# A helical minibinder against a DUF4351 protein

The starting design was an 80-residue minibinder that laid two helices against a DUF4351 domain-containing protein from the Terrabacteria group. Every structure and binding verdict here came from computation, with no experiment behind it.

Target sequence: MLRDGAQPQVVIRALDMLRQDEKLSDLEPLLAFFASFVLDIPVVQQIMRWDMNVLRESPWYQEILEQGLVEGMEKGMLKGMQQGMLKGMQQGMQQGALRQLLRLVRVRFQIAPPSIQIRLQQLNADQLEQLVDVALAAESLDEFMLQVPASPDNGKH

Starting design: SKKAIEFVIFVLNELLELVKILRAIYQIEYNRLVKELAEEDDPDDEELKEEINETNIKLSEARFSVIIITRFIKMLEKKL

Backbone model:
């Protein structure tokens, strides 16, 4: 049997609990988005068929946990620099962050005008990360936009 | 209610673990592709470069999803 908390019927029950609670009903679209986005990824569907008790004890899973995200990123960045790909790697990191932040904004505020995308496109991945708490907490798109930097954090070139 | 918040946090933690595994899978694939390019005789293999870029975008989406879901869980925990 796959993971219980990520099964569709369990997710649906959680969504119903949010909808029925007047103070929490605004959170239903957020949970629905994350569950739908994650569970629709084909690789995630394959992972859900794995026996997680066996997987957690496997050398493959232990290697992933022991390597850590930071070590893996550093090695990938160094190799990218050796191949002249640093700019492409940084652009890909920014594009991935941008895609997810825009999805969050659209879920929260039901609109993301092109002006917002244009402004967020100018930010690097770290700046986009700083906006996640704002996107989750803001009560309106205007409130969110007040926190968006006017330009990227540009040191000298 | 607090019971609703606790159940949603349970579901979100399960989703978070799935995305963390996804992130690790894409990181391993990214590292493999970069190593393959470094060992190739053709420094201008545009197909391999494009595959690296696409994998990097997927990896970055997974990393950012981990961040968002983690922050959402923390926001909910403050309501308990």
């Amino acid at each position: 049997m796959l993971r219980d908390g990520a099964q569709p019927q369990v997710v649906i029950r959680a969504l119903d609990m949010l909808r029925q609670d007047e103070k929490l009903s605004d959170l239903e679209p957020l949970l629905a988005f994350f569950a739908s986005f994650v569970l629709d990824i084909p690789v995630v569907q394959q992972i859900m068929r794995w026996d997680m008790n066996v997987l957690r004890e496997s050398p493959w899973y232990q290697e992933i946990l022991e390597q850590g995200l930071v070590e893996g990123m550093e090695k990938g960045m160094l190799k990218g620099m050796q191949q002249g790909m640093l700019k492409g790697m940084q652009q890909g990191m920014q594009q991935g962050a941008l895609r997810q932040l825009l999805r969050l904004v659209r879920v929260r505020f039901q609109i993301a005008p092109p002006s917002i995308q244009i402004r967020l496109q100018q930010l690097n991945a770290d700046q986009l990360e700083q906006l996640v708490d704002v996107a989750l907490a803001a009560e309106s798109l205007d409130e969110f936009m007040l926190q968006v930097p006017a330009s990227p954090d540009n040191g000298k070139h | 209610s607090k019971k609703a918040i606790e159940f949603v946090i349970f579901v979100l933690n399960e989703l978070l673990e799935l995305v963390k595994i996804l992130r690790a899978i894409y990181q391993i694939e990214y590292n493999r592709l970069v190593k393959e390019l470094a060992e190739e005789d053709d420094p201008d293999d545009e197909e391999l470069k494009e595959e690296i870029n696409e994998t990097n975008i997927k990896l970055s989406e997974a990393r950012f999803s981990v961040i968002i879901i983690t922050r959402f869980i923390k926001m909910l925990e403050k309501k308990l």

Binder helix 1 ran along the target's N-terminal half, setting Phe7, Leu15 and Leu18 against largely nonpolar surface. On helix 2, Phe64 and Ile68 sat between the target helices bearing Gln100 and Val132, while Glu61 and Arg71 formed salt bridges alongside.

## The N-terminal loop and the Met93 surface

The first variant, E14N, S60G and I67V, left predicted binding about the same. Binder Asn14 traded a salt bridge with target Arg3 for a hydrogen bond to the Leu2 backbone. Gly60 only grazed target Met93 and Gly96, and Val67 still met target Glu129. The start remained the working design.

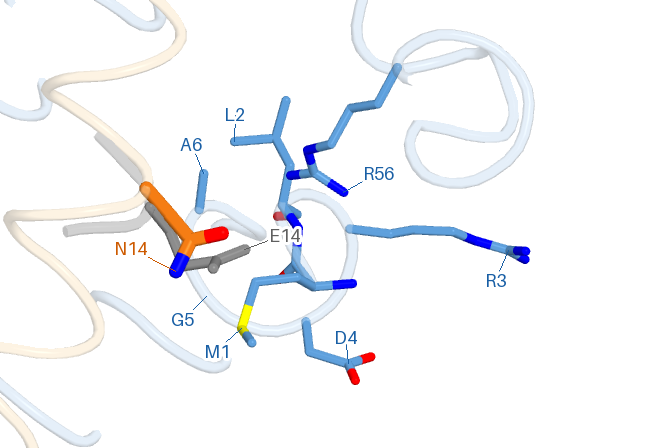
E14N beside target Leu2, Arg3 and Gly5, with the old side chain gray, the new one orange and target residues blue. Each close-up shows one of several predicted models, with close polar atoms joined by dashes; the description keeps to bonds found in a majority of the models.

E14K, Y26K, E61I and R63M together were computed to be strongly unfavorable and were dropped. No reliable pose emerged. Binder Glu14 and Glu61 had paired with target Arg3 and Arg99, so reversing one charge and removing the other may have contributed.

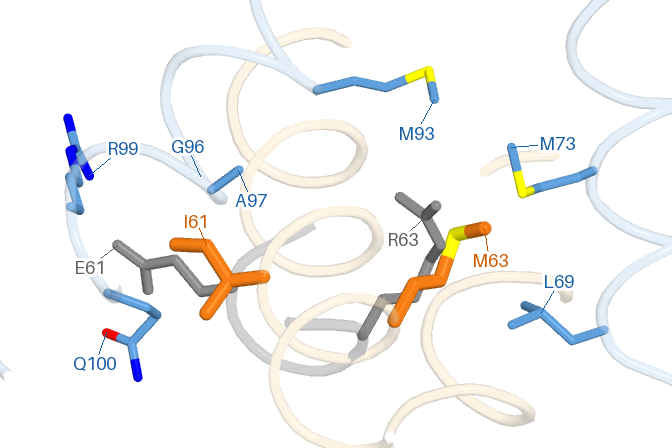
E61I and R63M laid onto the earlier pose, near target Met73, Gly96 and Arg99.

A4T, E14N and V19T gave a large predicted gain and became the working design. Binder Thr4 reached target Leu24 as well as Met17, Asn14 hydrogen-bonded to the target's Leu2 backbone, and Thr19 eased away from target Val38. A small amide suits exposed loop backbone, but E14N had also appeared in a neutral variant, so it could not take sole credit.

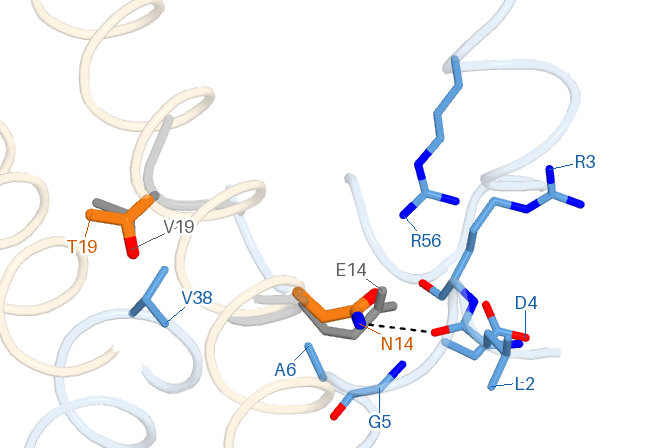
E14N and V19T with target Leu2, Gly5, Ala6 and Val38.

Adding I5T and L59Y made a better predicted binder, and both were kept. Binder Tyr59 rested on target Met93, where leucine had found no steady partner, while Thr5 largely released target Leu24. Aromatic rings pack well against methionine, a plausible source of the gain.

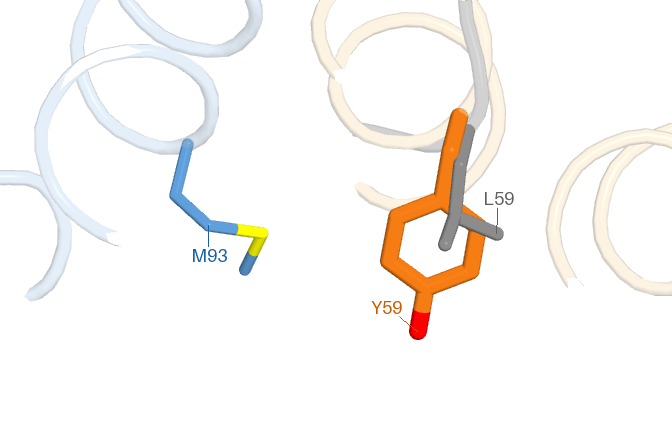
L59Y beside target Met93.

## Nonpolar patches under both helices

The variant with L12D, Y26F, E61H and F64H was a much poorer predicted binder and was discarded. It could not be placed with confidence. Binder Leu12 had covered target Leu31 and Phe34, and Phe64 had met target Leu101, Leu128 and Val132. Burying polar replacements there was probably costly.

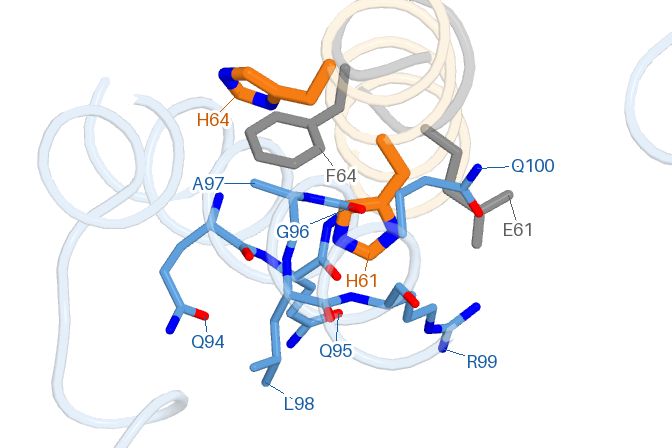
E61H and F64H superposed on the earlier pose, near target Ala97, Arg99 and Gln100.

F10V with F72D brought a large predicted loss, and neither was kept. Binder Val10 lost the ring's contacts with target Arg3 and Gly5. Asp72 only skimmed the patch of target Leu30, Phe34 and Leu136, and no longer reached Leu27. That greasy surface offered little to stabilize a carboxylate.

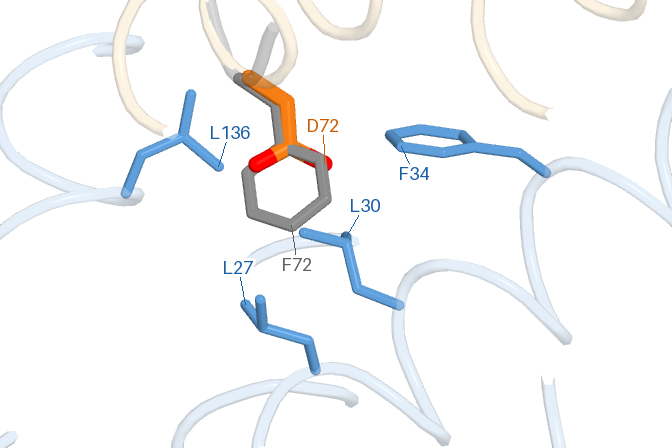
F72D among target Leu27, Leu30, Phe34 and Leu136.

F7L, F10Y and N31F were computed to be unfavorable and were set aside. Binder Leu7 held target Arg13 and Ala14 but lost Val10 and Met17. Tyr10 hydrogen-bonded to the target's N-terminal backbone and Phe31 found target Met73, Met77 and Met89, yet these additions apparently did not compensate.

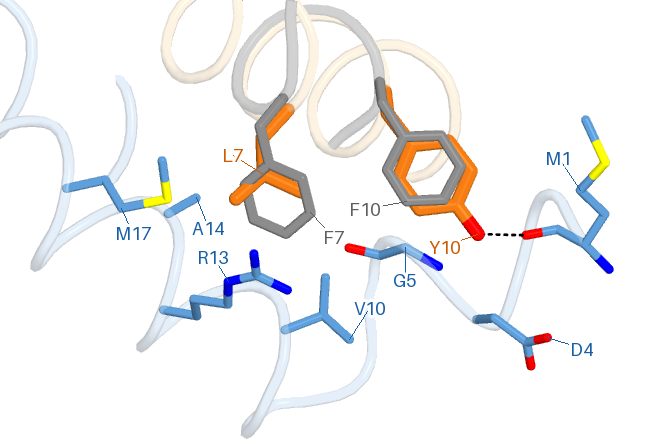
F7L and F10Y with target Met1, Gly5, Val10 and Met17.

## The Val132 groove and the Phe34 helix

F64M, I67V, I68M and F72I produced a predicted gain and entered the working design. Binder Met64 gave up target Leu101 and Leu128, while Met68 picked up target Gln100 and Leu101. Val67 added target Val132, and Ile72 kept target Phe34 and Leu136 but lost Leu27 and Leu30. Flexible methionines may have shared the groove more comfortably, although no swap was tested alone.

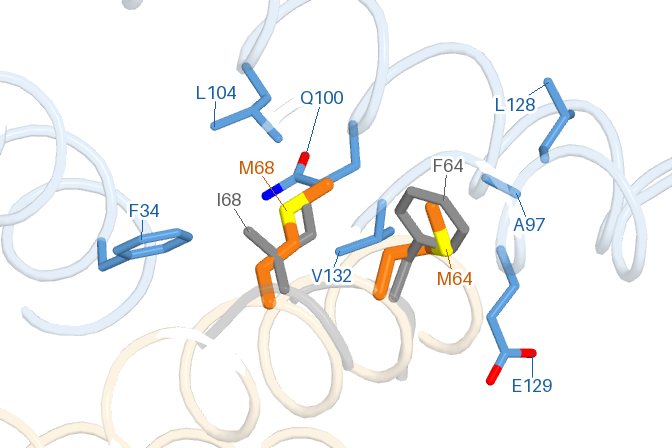
F64M and I68M among target Phe34, Gln100, Leu104 and Val132.

L15I and K79A were computed to be about neutral and were not adopted. Binder Ile15 kept target Ala6 and Ala35 and exchanged Leu39 for Phe34, staying in nonpolar company. Lys79 had only brushed target Leu24, so alanine had little to lose.

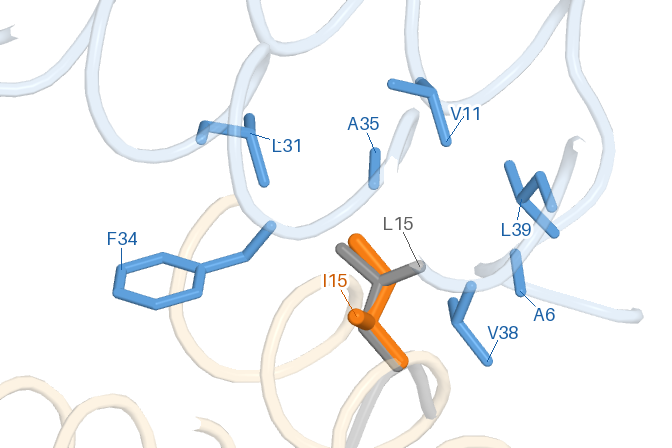
L15I with target Ala6, Phe34, Ala35 and Leu39.

K3Y, Y30I and M64Y made a much poorer predicted binder and were rejected. Binder Tyr3 settled on target Met17, and position 30 stayed peripheral. Tyr64 reached target Leu101 and hydrogen-bonded to the Leu128 backbone. These added contacts did not explain the loss, though binder Glu17 lost its hydrogen bond to target Tyr61, suggesting a shifted fit.

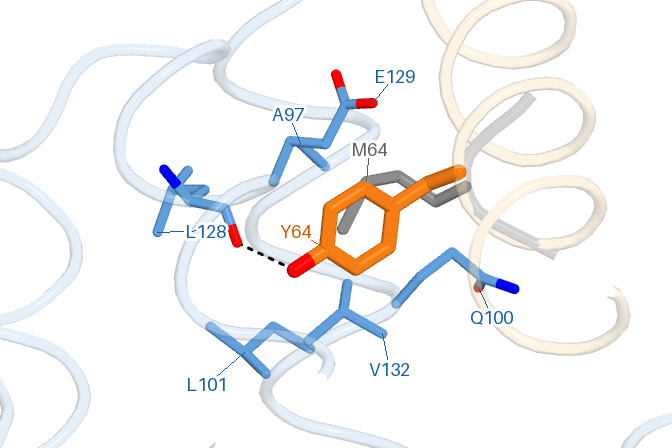
M64Y among target Leu101, Leu128 and Val132.

The combination of L15E, L18F, A24Q and A62V was computed to be highly unfavorable and went no further. It yielded no dependable pose. Binder Leu15 had lain against target Ala6, Ala35 and Leu39, an unpromising home for a charge, and the other swaps all enlarged side chains already touching the target.

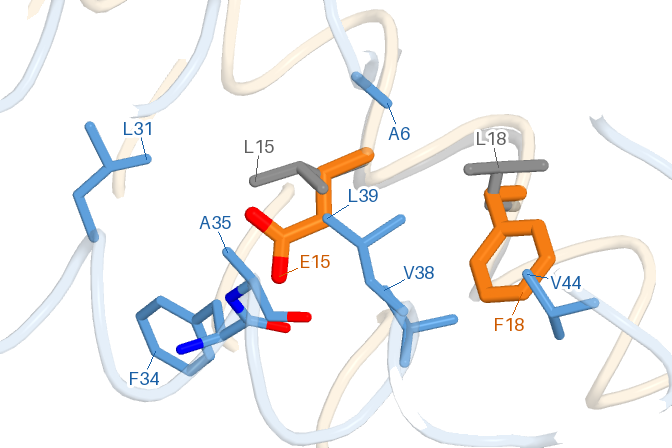
L18F and L15E placed on the earlier pose, near target Ala35, Leu39 and Val44.

With I25V, Q27E, V67R and R71Q, predicted binding hardly moved, and the working design stood. Binder Arg67 formed salt bridges with target Glu129 and Asp133, perhaps replacing the one Arg71 had made to Asp133. Val25 lost target Val43, and position 27 moved its hydrogen bond from the target's Gly68 backbone to that of Val70.

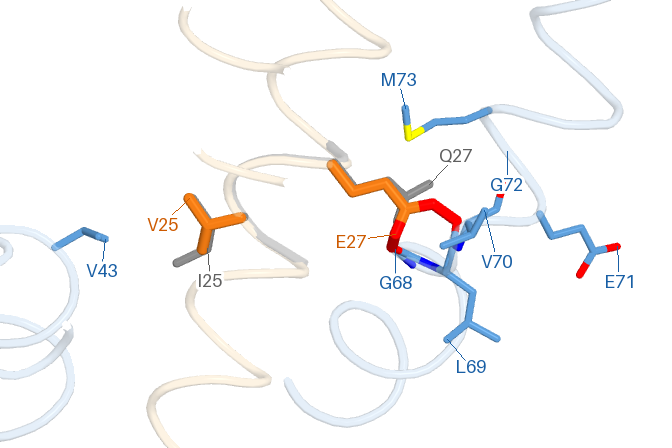
Q27E and I25V with target Val43, Gly68, Val70 and Met73.

V34W, T55Y and M68F led to a predicted loss and were left behind. Binder Trp34 added target Met81, while Tyr55 found no lasting partner. Phe68 left target Gln100 and reached Ala135 and Leu136. A rigid ring may have suited the groove less well, but the contacts gave no clear cause.

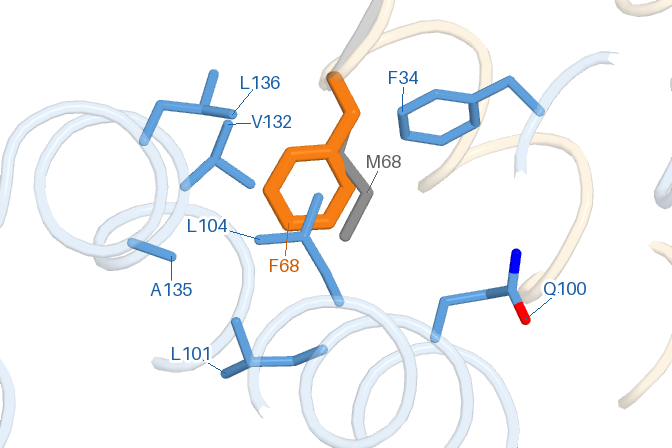
M68F among target Phe34, Gln100, Ala135 and Leu136.

F7Y, M64L and I72L gave a comparable predicted binder and were not carried forward. Binder Tyr7 kept the phenylalanine's partners, Leu64 added target Leu101, and Leu72 held target Phe34 but lost Leu136. Each swap preserved the side chain's general character, which probably explained the tolerance.

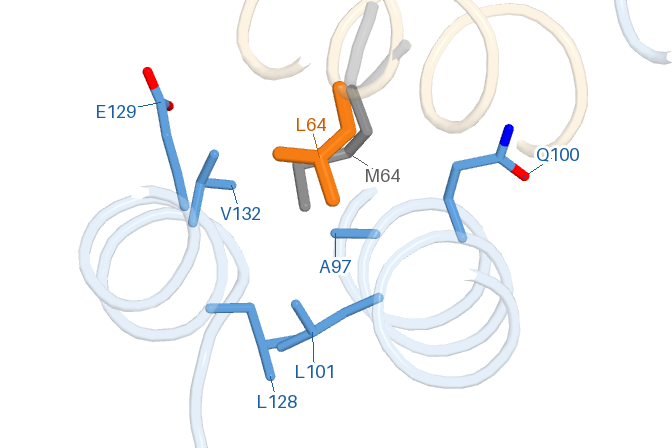
M64L with target Ala97, Gln100, Leu101 and Val132.

## The glycine-rich helix and the N-terminal face

A large predicted loss followed F7K, V11I, S60Y and M64F, so none was kept. Binder Lys7 retained only target Met17, Ile11 moved from target Ala14 to Val10 and Val11, and Phe64 regained target Leu101 and Leu128. Tyr60 lost serine's hydrogen bonds to the target backbone at Met93 and Ala97. Its bulk may have hindered close approach to this glycine-rich helix.

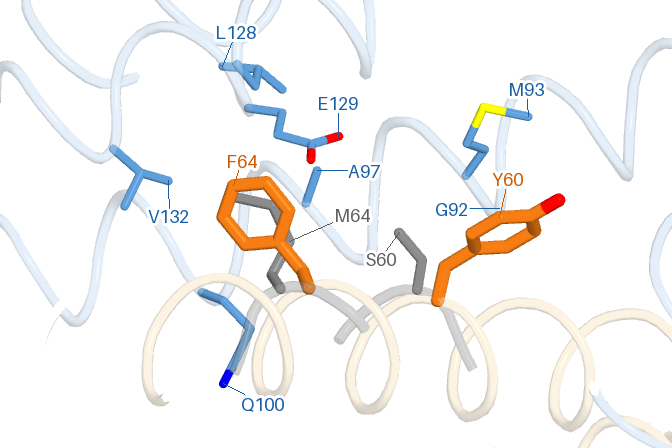
M64F and S60Y with target Gly92, Met93, Ala97 and Leu128.

F10V, L18E, S60Q and V67M were computed to be very unfavorable and were abandoned. Binder Glu18 left target Val44 and Met48, as might be expected of a charge at a nonpolar site. Gln60 lost serine's backbone hydrogen bonds, Val10 lost target Gly5, and Met67 lost target Glu129. Any of these could have mattered.

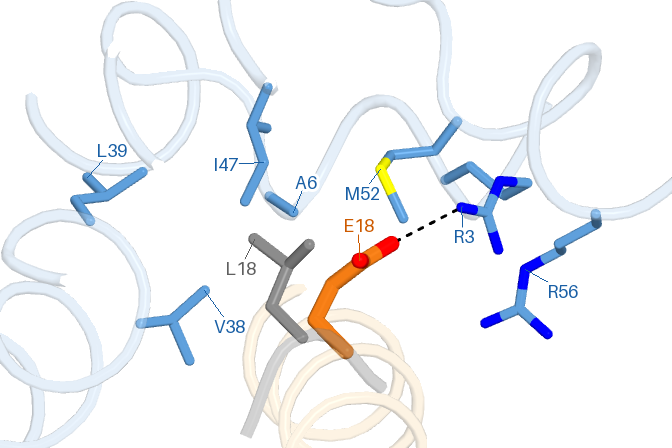
L18E near target Ala6, Val38 and Leu39.

T4F, N14L and R71L yielded a far poorer predicted binder, leaving the working design unchanged. Its placement was uncertain. Leucine side chains could reproduce neither binder Asn14's hydrogen bond to the target's Gly5 backbone nor Arg71's salt bridge with target Asp133, and Phe4 may have crowded target Met17 and Leu24.

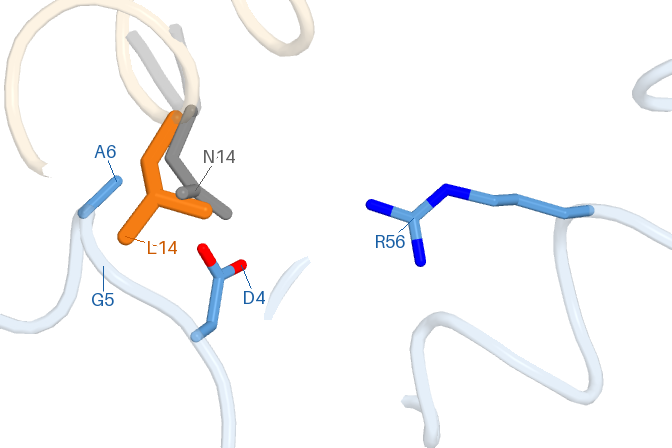
N14L overlaid on the earlier pose, beside target Asp4, Gly5 and Ala6.

## Around target Val38 and along binder helix 2

The pair T19A and M64F caused a large predicted loss and was dropped. Binder position 19 only grazed target Val38 before and after. Phe64 added target Leu101 and Leu128, but binder Val11, Leu22 and Ala62 lost target Ala14, Val38 and Phe37, respectively. The ring may have displaced the binder now that Met68 shared the groove, though a cost from T19A could not be excluded.

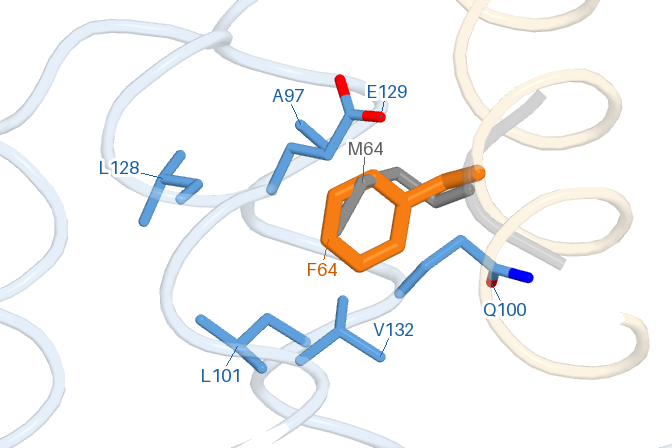
M64F among target Gln100, Leu101, Leu128 and Val132.

T5I, V8M, L15N and N56Y were computed to be strongly unfavorable and were not retained. Binder Ile5 and Met8 gained packing on target Leu24 and Leu31. Asn15 traded leucine's nonpolar partners for contact with target Phe34, including a backbone hydrogen bond. Tyr56 added target Met93 but lost the hydrogen bond to the Met89 backbone. The latter two swaps seemed the likelier causes.

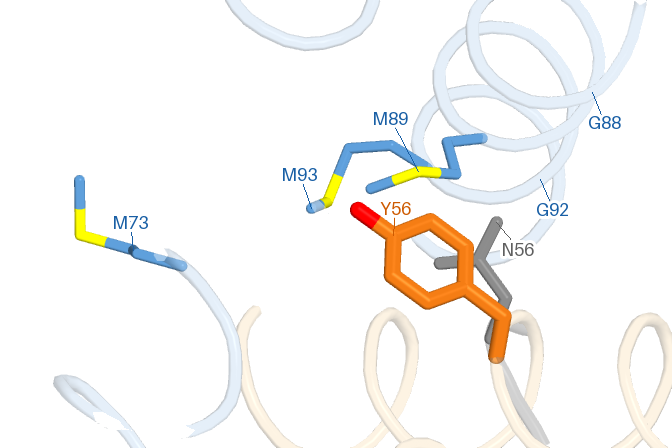
N56Y with target Met89, Gly92 and Met93.

## The whole interface

The best design carried A4T, I5T, E14N, V19T, L59Y, F64M, I67V, I68M and F72I. It was a far better predicted binder than the start, with a confidently modelled interface.

Final design: SKKTTEFVIFVLNNLLELTKILRAIYQIEYNRLVKELAEEDDPDDEELKEEINETNIKYSEARMSVVMITRIIKMLEKKL

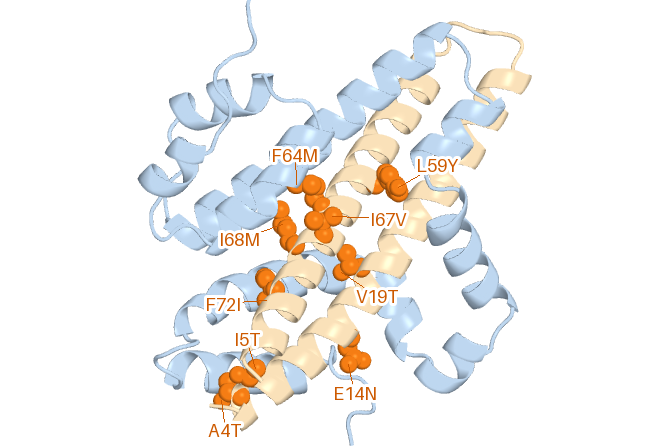
The final complex, with the target pale blue, the binder pale orange and side chains that differ from the start as orange spheres.

Because swaps came in groups, preferences at single positions remained inferences. On binder helix 1, the predictions favored an aromatic ring at 7, phenylalanine at 10, aliphatic side chains at 12, 15 and 18, and asparagine at 14 against the target's loop, accompanied by threonines at 4 and 19.

On helix 2, they favored compact hydrogen-bonding residues at 56 and 60, tyrosine at 59 over target Met93, methionine or leucine at 64, methionine at 68, a nonpolar residue at 72, and an arginine within reach of target Asp133. They disfavored variants that put charged or polar groups at 12, 15, 18 or 72, removed binder Glu61, added bulk at 56 or 60, or placed rings at 64 or 68 once the groove had been repacked.